Designing a minibinder against a PadR regulator

The target is the PadR family transcriptional regulator from Propionibacteriaceae.

Target sequence: MAPNIWPADWQRGILDLCVMRLLSDGPTYGYELASRLTDAGLGEVKGGTLYPLLKRLESAEEVDIEWRPGESGPGRKFYKLNERGHARLRELSEAWERFSSTITRIVNAEQQRTPA

Starting binder: MTREEFLELIAEAFRSFERRNGGGDLDEDELEELLEDLDDASEGLDDKDFWDAFDEFDRAAFEAARRRS

The two are predicted to dock like this:
């Protein structure tokens, strides 16, 4: 398994935001969520990383849980972002936009200032 | 590792996490490391089987709690 090209600490710090954003699209279950994160380019996101995150969201009452019997086999635990979760997602999204813009300007300022 | 062994290890990890509340800091990093180790040890299970095990653990705990309420 190859590491991502960015520091793991960057991804760990923002994974909550990514998860909550995907949950805002509607109810989903852990395996599907992990697959979507991997498909989005975050590399392999293992269940051992994602499951504690989901438990944390549940404990913070930022998601609601549904047990659905319907897709195939035994019932599955679906996570749905609730009102508190949506409010938190908005807060984190705004913070991320400001943070990422700031970092990008810092990094790009040297490239723009020294054409010599 | 068998599915049953994996489920028991997950359950033990979460019970251990809950027991350490009295030490001040939560041991969330320790729990995450343990679950990542279990994830690595489960290379004989595909991702779907891994998540089925998590769901089975949560379902059992949920049903037990409801029977006592």
């Amino acid at each position: 398994m190859a590491p991502n090209i960015w520091p793991a600490d960057w991804q760990r710090g923002i994974l909550d935001l990514c998860v909550m954003r995907l949950l805002s699209d509607g109810p989903t279950y852990g395996y599907e969520l992990a697959s979507r994160l991997t498909d989005a380019g975050l590399g392999e996101v293992k269940g051992g990383t994602l499951y504690p995150l989901l438990k944390r969201l549940e404990s913070a009452e930022e998601v609601d849980i549904e047990w659905r019997p319907g897709e195939s086999g035994p019932g599955r635990k679906f996570y749905k972002l609730n009102e508190r979760g949506h409010a938190r997602l908005r807060e984190l999204s705004e913070a991320w936009e400001r943070f990422s813009s700031t970092i990008t300007r810092i990094v790009n300022a040297e490239q723009q200032r020294t054409p010599a | 590792m068998t599915r049953e062994e994996f489920l028991e290890l997950i359950a033990e990890a979460f019970r251990s996490f809950e027991r350490r509340n009295g030490g001040g800091d939560l041991d969330e990093d320790e729990l995450e490391e343990l679950l990542e180790d279990l994830d690595d040890a489960s290379e004989g299970l595909d991702d779907k089987d891994f998540w089925d095990a998590f769901d089975e653990f949560d379902r059992a705990a949920f049903e037990a709690a409801r029977r006592r309420s």

All structures here are computed, and each change in binding reflects how a model rates that variant's interface, with nothing measured.

Problem: What does D58->W, in the binder's third helix, do to the starting design?

Solution: It comes out behind in the prediction. Neither version has a reliable placement on the target, so contacts cannot say why.

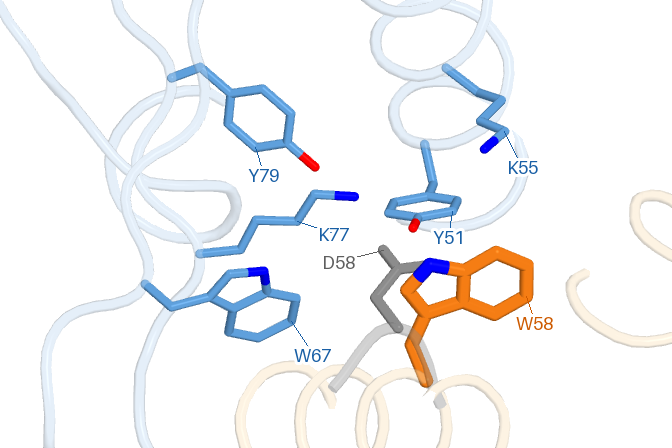
D58->W near target Y51, K55, W67, K77 and Y79, with the old side chain gray, the new one orange and target residues blue. Each close-up shows one of several predicted models, with close polar atoms joined by dashes; the text goes by what most predictions agree on, which may be fewer bonds.

Problem: How does D52->E, in the same helix, fare?

Solution: The predicted binding is about the same. The longer acid only grazes target P74, and the starting design remains the template.

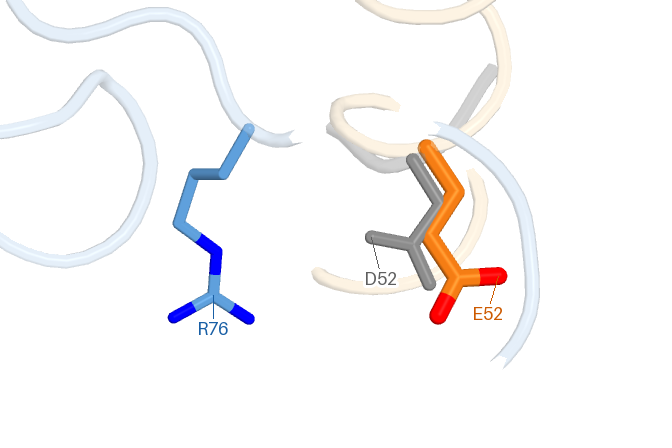
D52->E beside target R76.

Problem: What happens with D55->P, also in helix 3?

Solution: The modelled interaction gets weaker. There is no dependable pose to inspect, though a proline in mid-helix may disrupt the backbone.

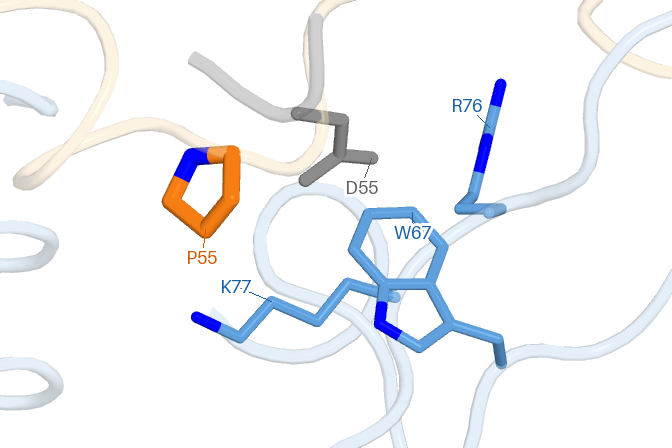
D55->P with target W67, R76 and K77.

Problem: What about F54->A, one position earlier?

Solution: This swap is predicted to stabilize the complex and becomes the template. The binder now settles into a pose, with A54 resting against target Y51. The smaller side chain plausibly leaves room for that tyrosine.

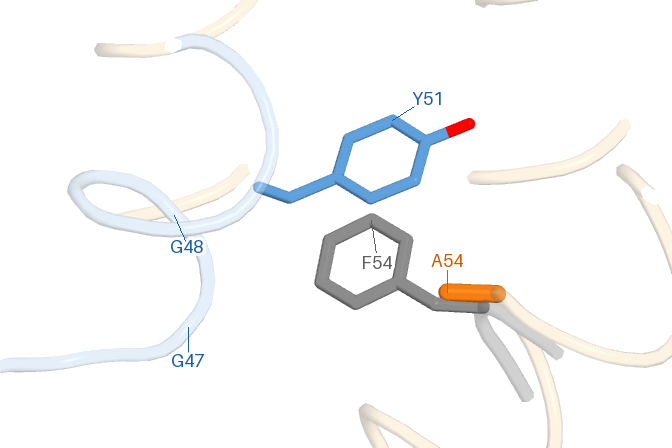
F54->A with target G47, G48 and Y51.

Problem: What does F50->W do, a helical turn away?

Solution: It scores level with the template and is not kept. The larger ring holds on to target G47 and Y51 but leaves G48. Binder L35 picks up G48 and binder E28 forms a salt bridge with target R56, to no net benefit.

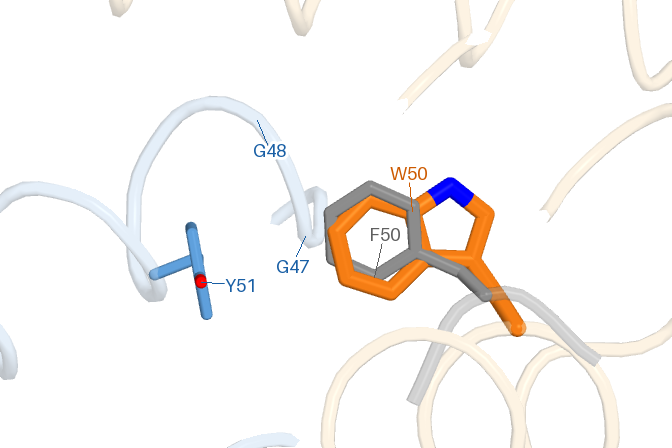
F50->W with target G47, G48 and Y51.

Problem: How does D47->P + F62->E, at opposite ends of helix 3, turn out?

Solution: The pair comes out ahead in the prediction, and both swaps are carried forward. Binder D47 lay against target Y31, close to the like charge of target E44. Proline, which suits the start of a helix, removes that charge and only brushes Y31. Binder E62 keeps the phenylalanine's packing on target W67 and adds a hydrogen bond to it. Either swap could be responsible.

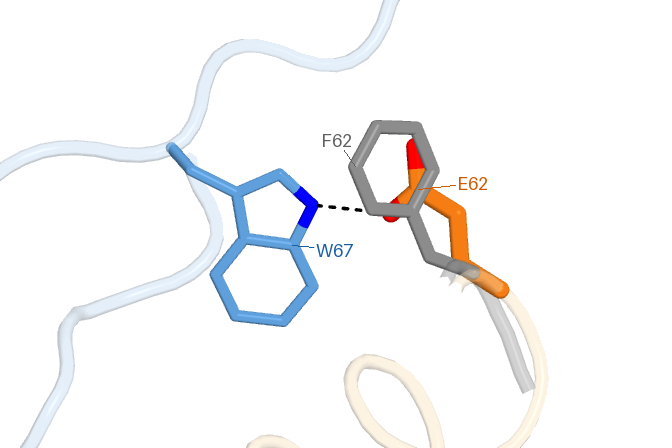
F62->E beside target W67.

Problem: What is the effect of K48->E, early in helix 3?

Solution: Predicted affinity hardly moves, so the template stands. Both side chains lie against target Y31. The swap removes a positive charge near target R76, and binder R59 gains contact with target G75, but these changes bring no overall gain.

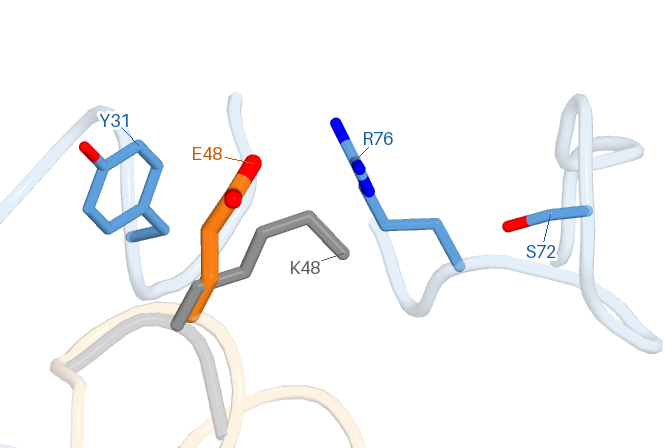
K48->E with target Y31, S72 and R76.

Problem: What does S16->E do in the binder's first helix?

Solution: It is expected to enhance affinity and joins the template. Neither residue touches the target consistently, so contacts do not explain this. Glutamate's greater preference for helices is one possibility.

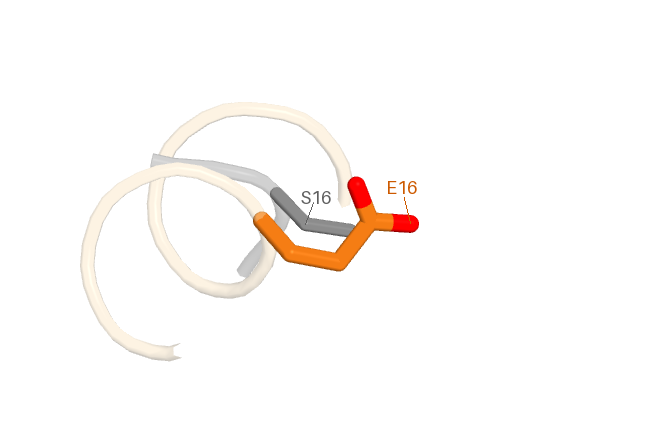
S16->E, with no target residue close enough to draw.

Problem: How does L35->Y, in helix 2, compare?

Solution: It scores below the template. The leucine fits against target G48 and P52, whereas the tyrosine lies on Y51 and P52. Binder E28 loses its salt bridge to target R56, and binder L31 comes off P52, suggesting that the ring displaces its neighbors.

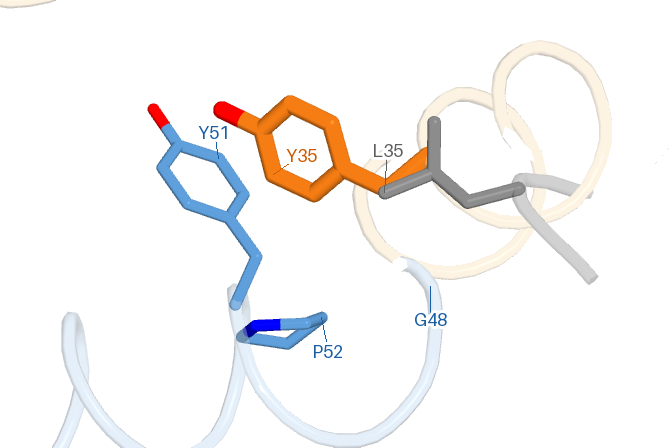
L35->Y with target G48, Y51 and P52.

Problem: And E36->S, next door?

Solution: The modelled interaction gets stronger, making this the new template. Position 36 has no lasting target contact before or after. However, binder E32 now packs against target P52 and binder S42 hydrogen bonds to target K46, so the benefit may be indirect.

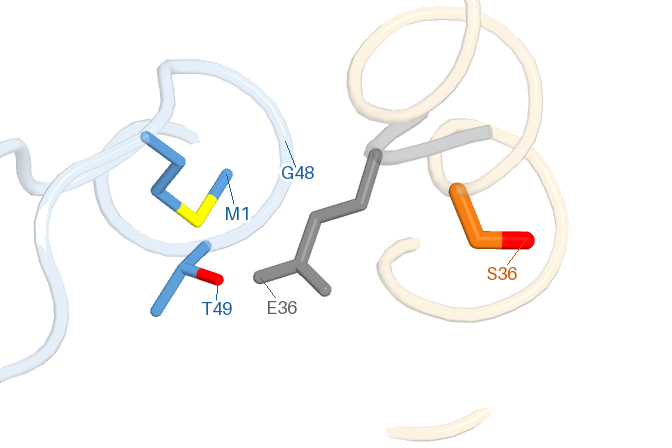
E36->S with target M1, G48 and T49.

Problem: What does F50->W do on this template?

Solution: Here it is predicted to destabilize the complex. The tryptophan adds target G48 to the phenylalanine's contacts with G47 and Y51, and binder D52 reaches target P74. But binder E32, D39 and S42 lose contacts with target P52, G48 and K46, respectively. The extra bulk seems to come at helix 2's expense, and F50 stays.

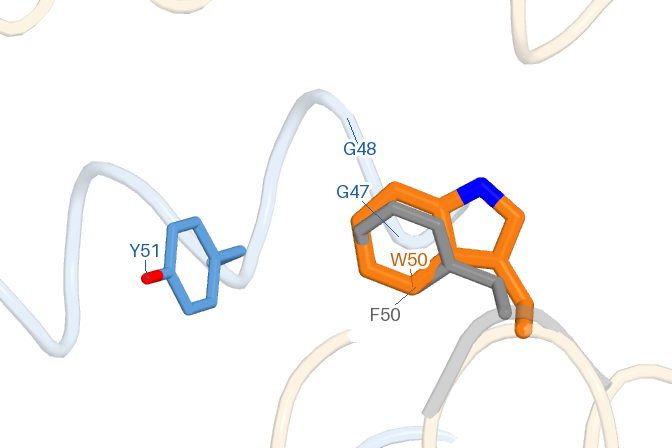
F50->W with target G47, G48 and Y51.

Problem: How does the combination L35->Y + K48->E fare?

Solution: It falls far behind in the prediction. Binder residue 48 stays on target Y31, while residue 35 keeps target P52 but loses G48. Binder D39 loses its hydrogen bond to the G48 backbone, and binder E28 and L31 lose packing on target P52 and Y51. The losses cluster around the tyrosine, though this trial cannot separate the swaps.

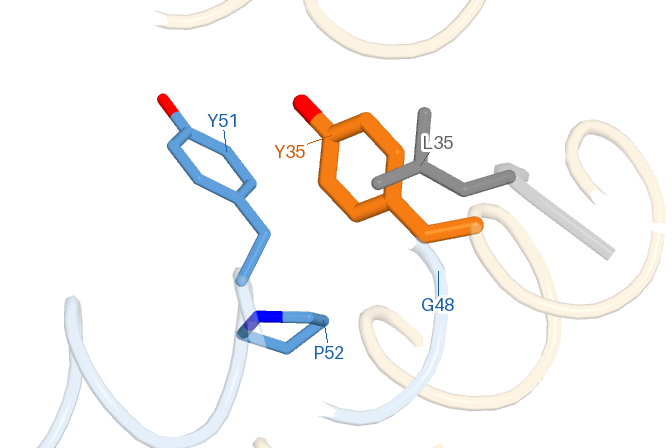
L35->Y with target G48, Y51 and P52.

Problem: What about L35->Y + S36->A, adjacent in helix 2?

Solution: The modelled interaction gets much weaker. Neither serine nor alanine at 36 engages the target. The tyrosine trades target G48 for a hydrogen bond to R56, while binder E28 and E32 slip off target P52 and binder L31 off target Y51.

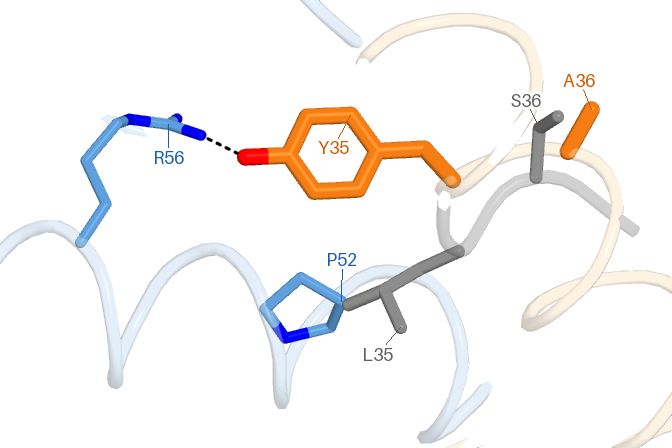
L35->Y + S36->A with target P52 and R56, the old binder laid onto the new pose.

Problem: What follows from F14->M + E32->K, in helices 1 and 2?

Solution: The pair is expected to reduce affinity and is dropped. Methionine still meets target Y51, as the phenylalanine did. Lysine keeps target P52 but gives up the glutamate's salt bridge to R12 and hydrogen bond to T49. Binder S42 also lets go of target K46, although binder D52 pairs with target R76. The charge reversal is a likely cause, but is not tested alone.

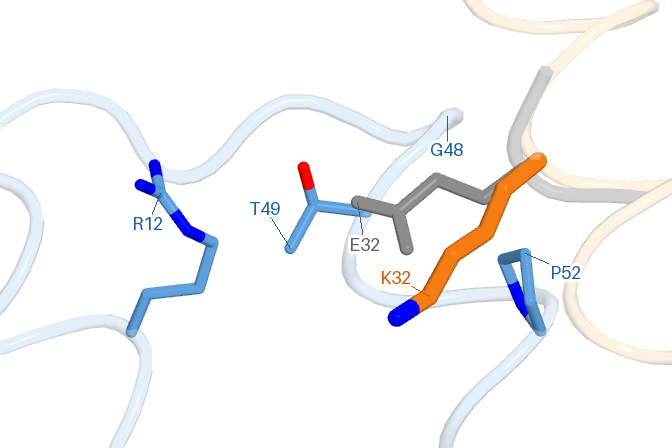
E32->K with target R12, G48, T49 and P52.

Problem: What does L35->Y do by itself on this template?

Solution: It scores far below the template. The tyrosine again leaves target G48 and hydrogen bonds to R56, while binder E28 loses target P52 and its salt bridge to R56. New contacts from binder F17 and E18 to target K55 do not compensate. This swap alone is therefore enough to account for the large drops in both pairs containing it.

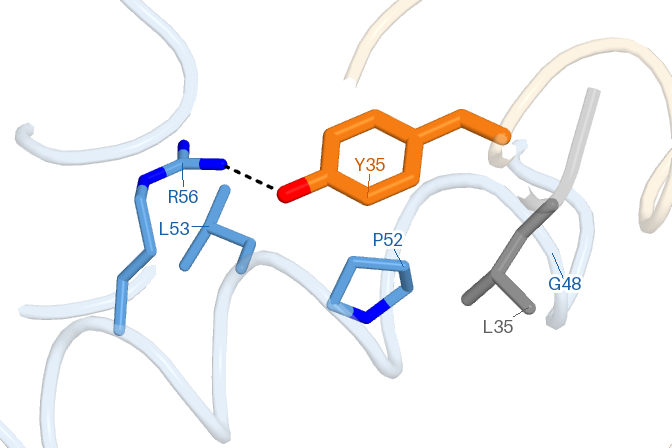
L35->Y with target G48, P52, L53 and R56, the old binder laid onto the new pose.

Problem: How does L38->A + K48->E, in helices 2 and 3, turn out?

Solution: The pair is predicted to stabilize the complex, and both swaps are kept. Binder E48 stays on target Y31 and now forms a salt bridge with target R76. Position 38 has no regular target contact either way, and binder E32 loses its packing on target P52. The bridge may help, but K48->E alone was neutral on an earlier template, so the credit is unresolved.

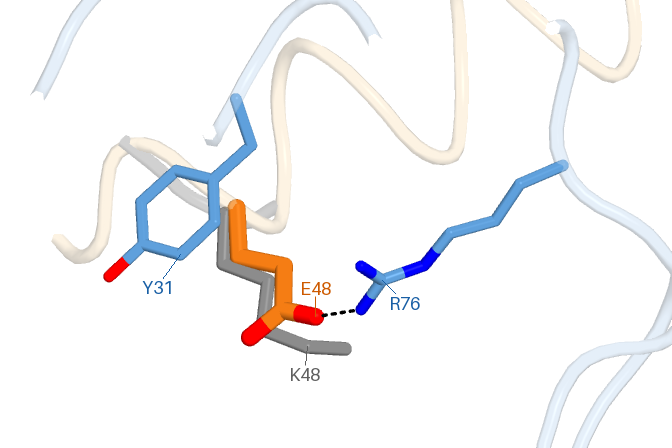
K48->E with target Y31 and R76.

The best design carries S16->E + E36->S + L38->A + D47->P + K48->E + F54->A + F62->E. It comes out far ahead of the start in the prediction, with a confidently modelled interface.

Final binder: MTREEFLELIAEAFREFERRNGGGDLDEDELEELLSDADDASEGLDPEDFWDAADEFDRAAEEAARRRS

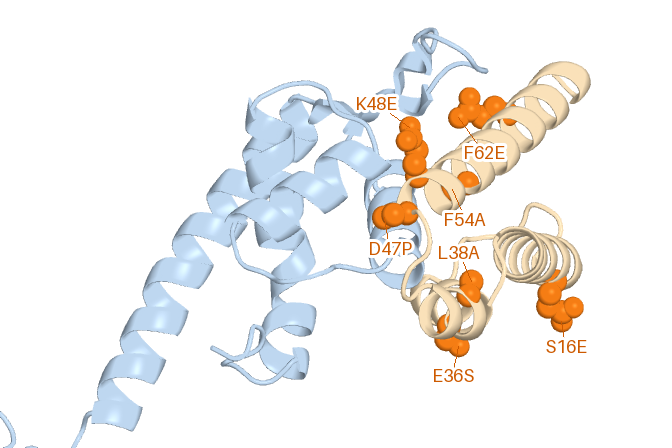
The final complex, with the target pale blue, the binder pale orange and side chains that differ from the start as orange spheres.

For this target, the predictions favor a closely fitted hydrophobic patch. Binder F14, L31, F50, W51 and A54 surround target Y51, with W51 also spanning target G30, Y31, G47, L50 and L54. Position 54 does better small, 50 is best left as phenylalanine, and leucine at 35 suits the shallow surface at target G48 and P52.

Around this patch, the modelled interface relies on acids facing the target's basic residues. Binder E28 and E32 pair with target R12, and E28 also with R56. Binder E48 meets target R76, binder D58 meets target K55 and K77, and binder E62 meets target K77 and W67. Binder D39 and D55 hydrogen bond to the target backbone at G48 and K77, and binder S42 to target K46.

The predictions argue most strongly against tyrosine at 35. They also disfavor tryptophan at 50 and, more tentatively, lysine at 32, proline at 55 and tryptophan at 58. Further acids call for care near target E44 and E58, which already have like charges from the binder close by.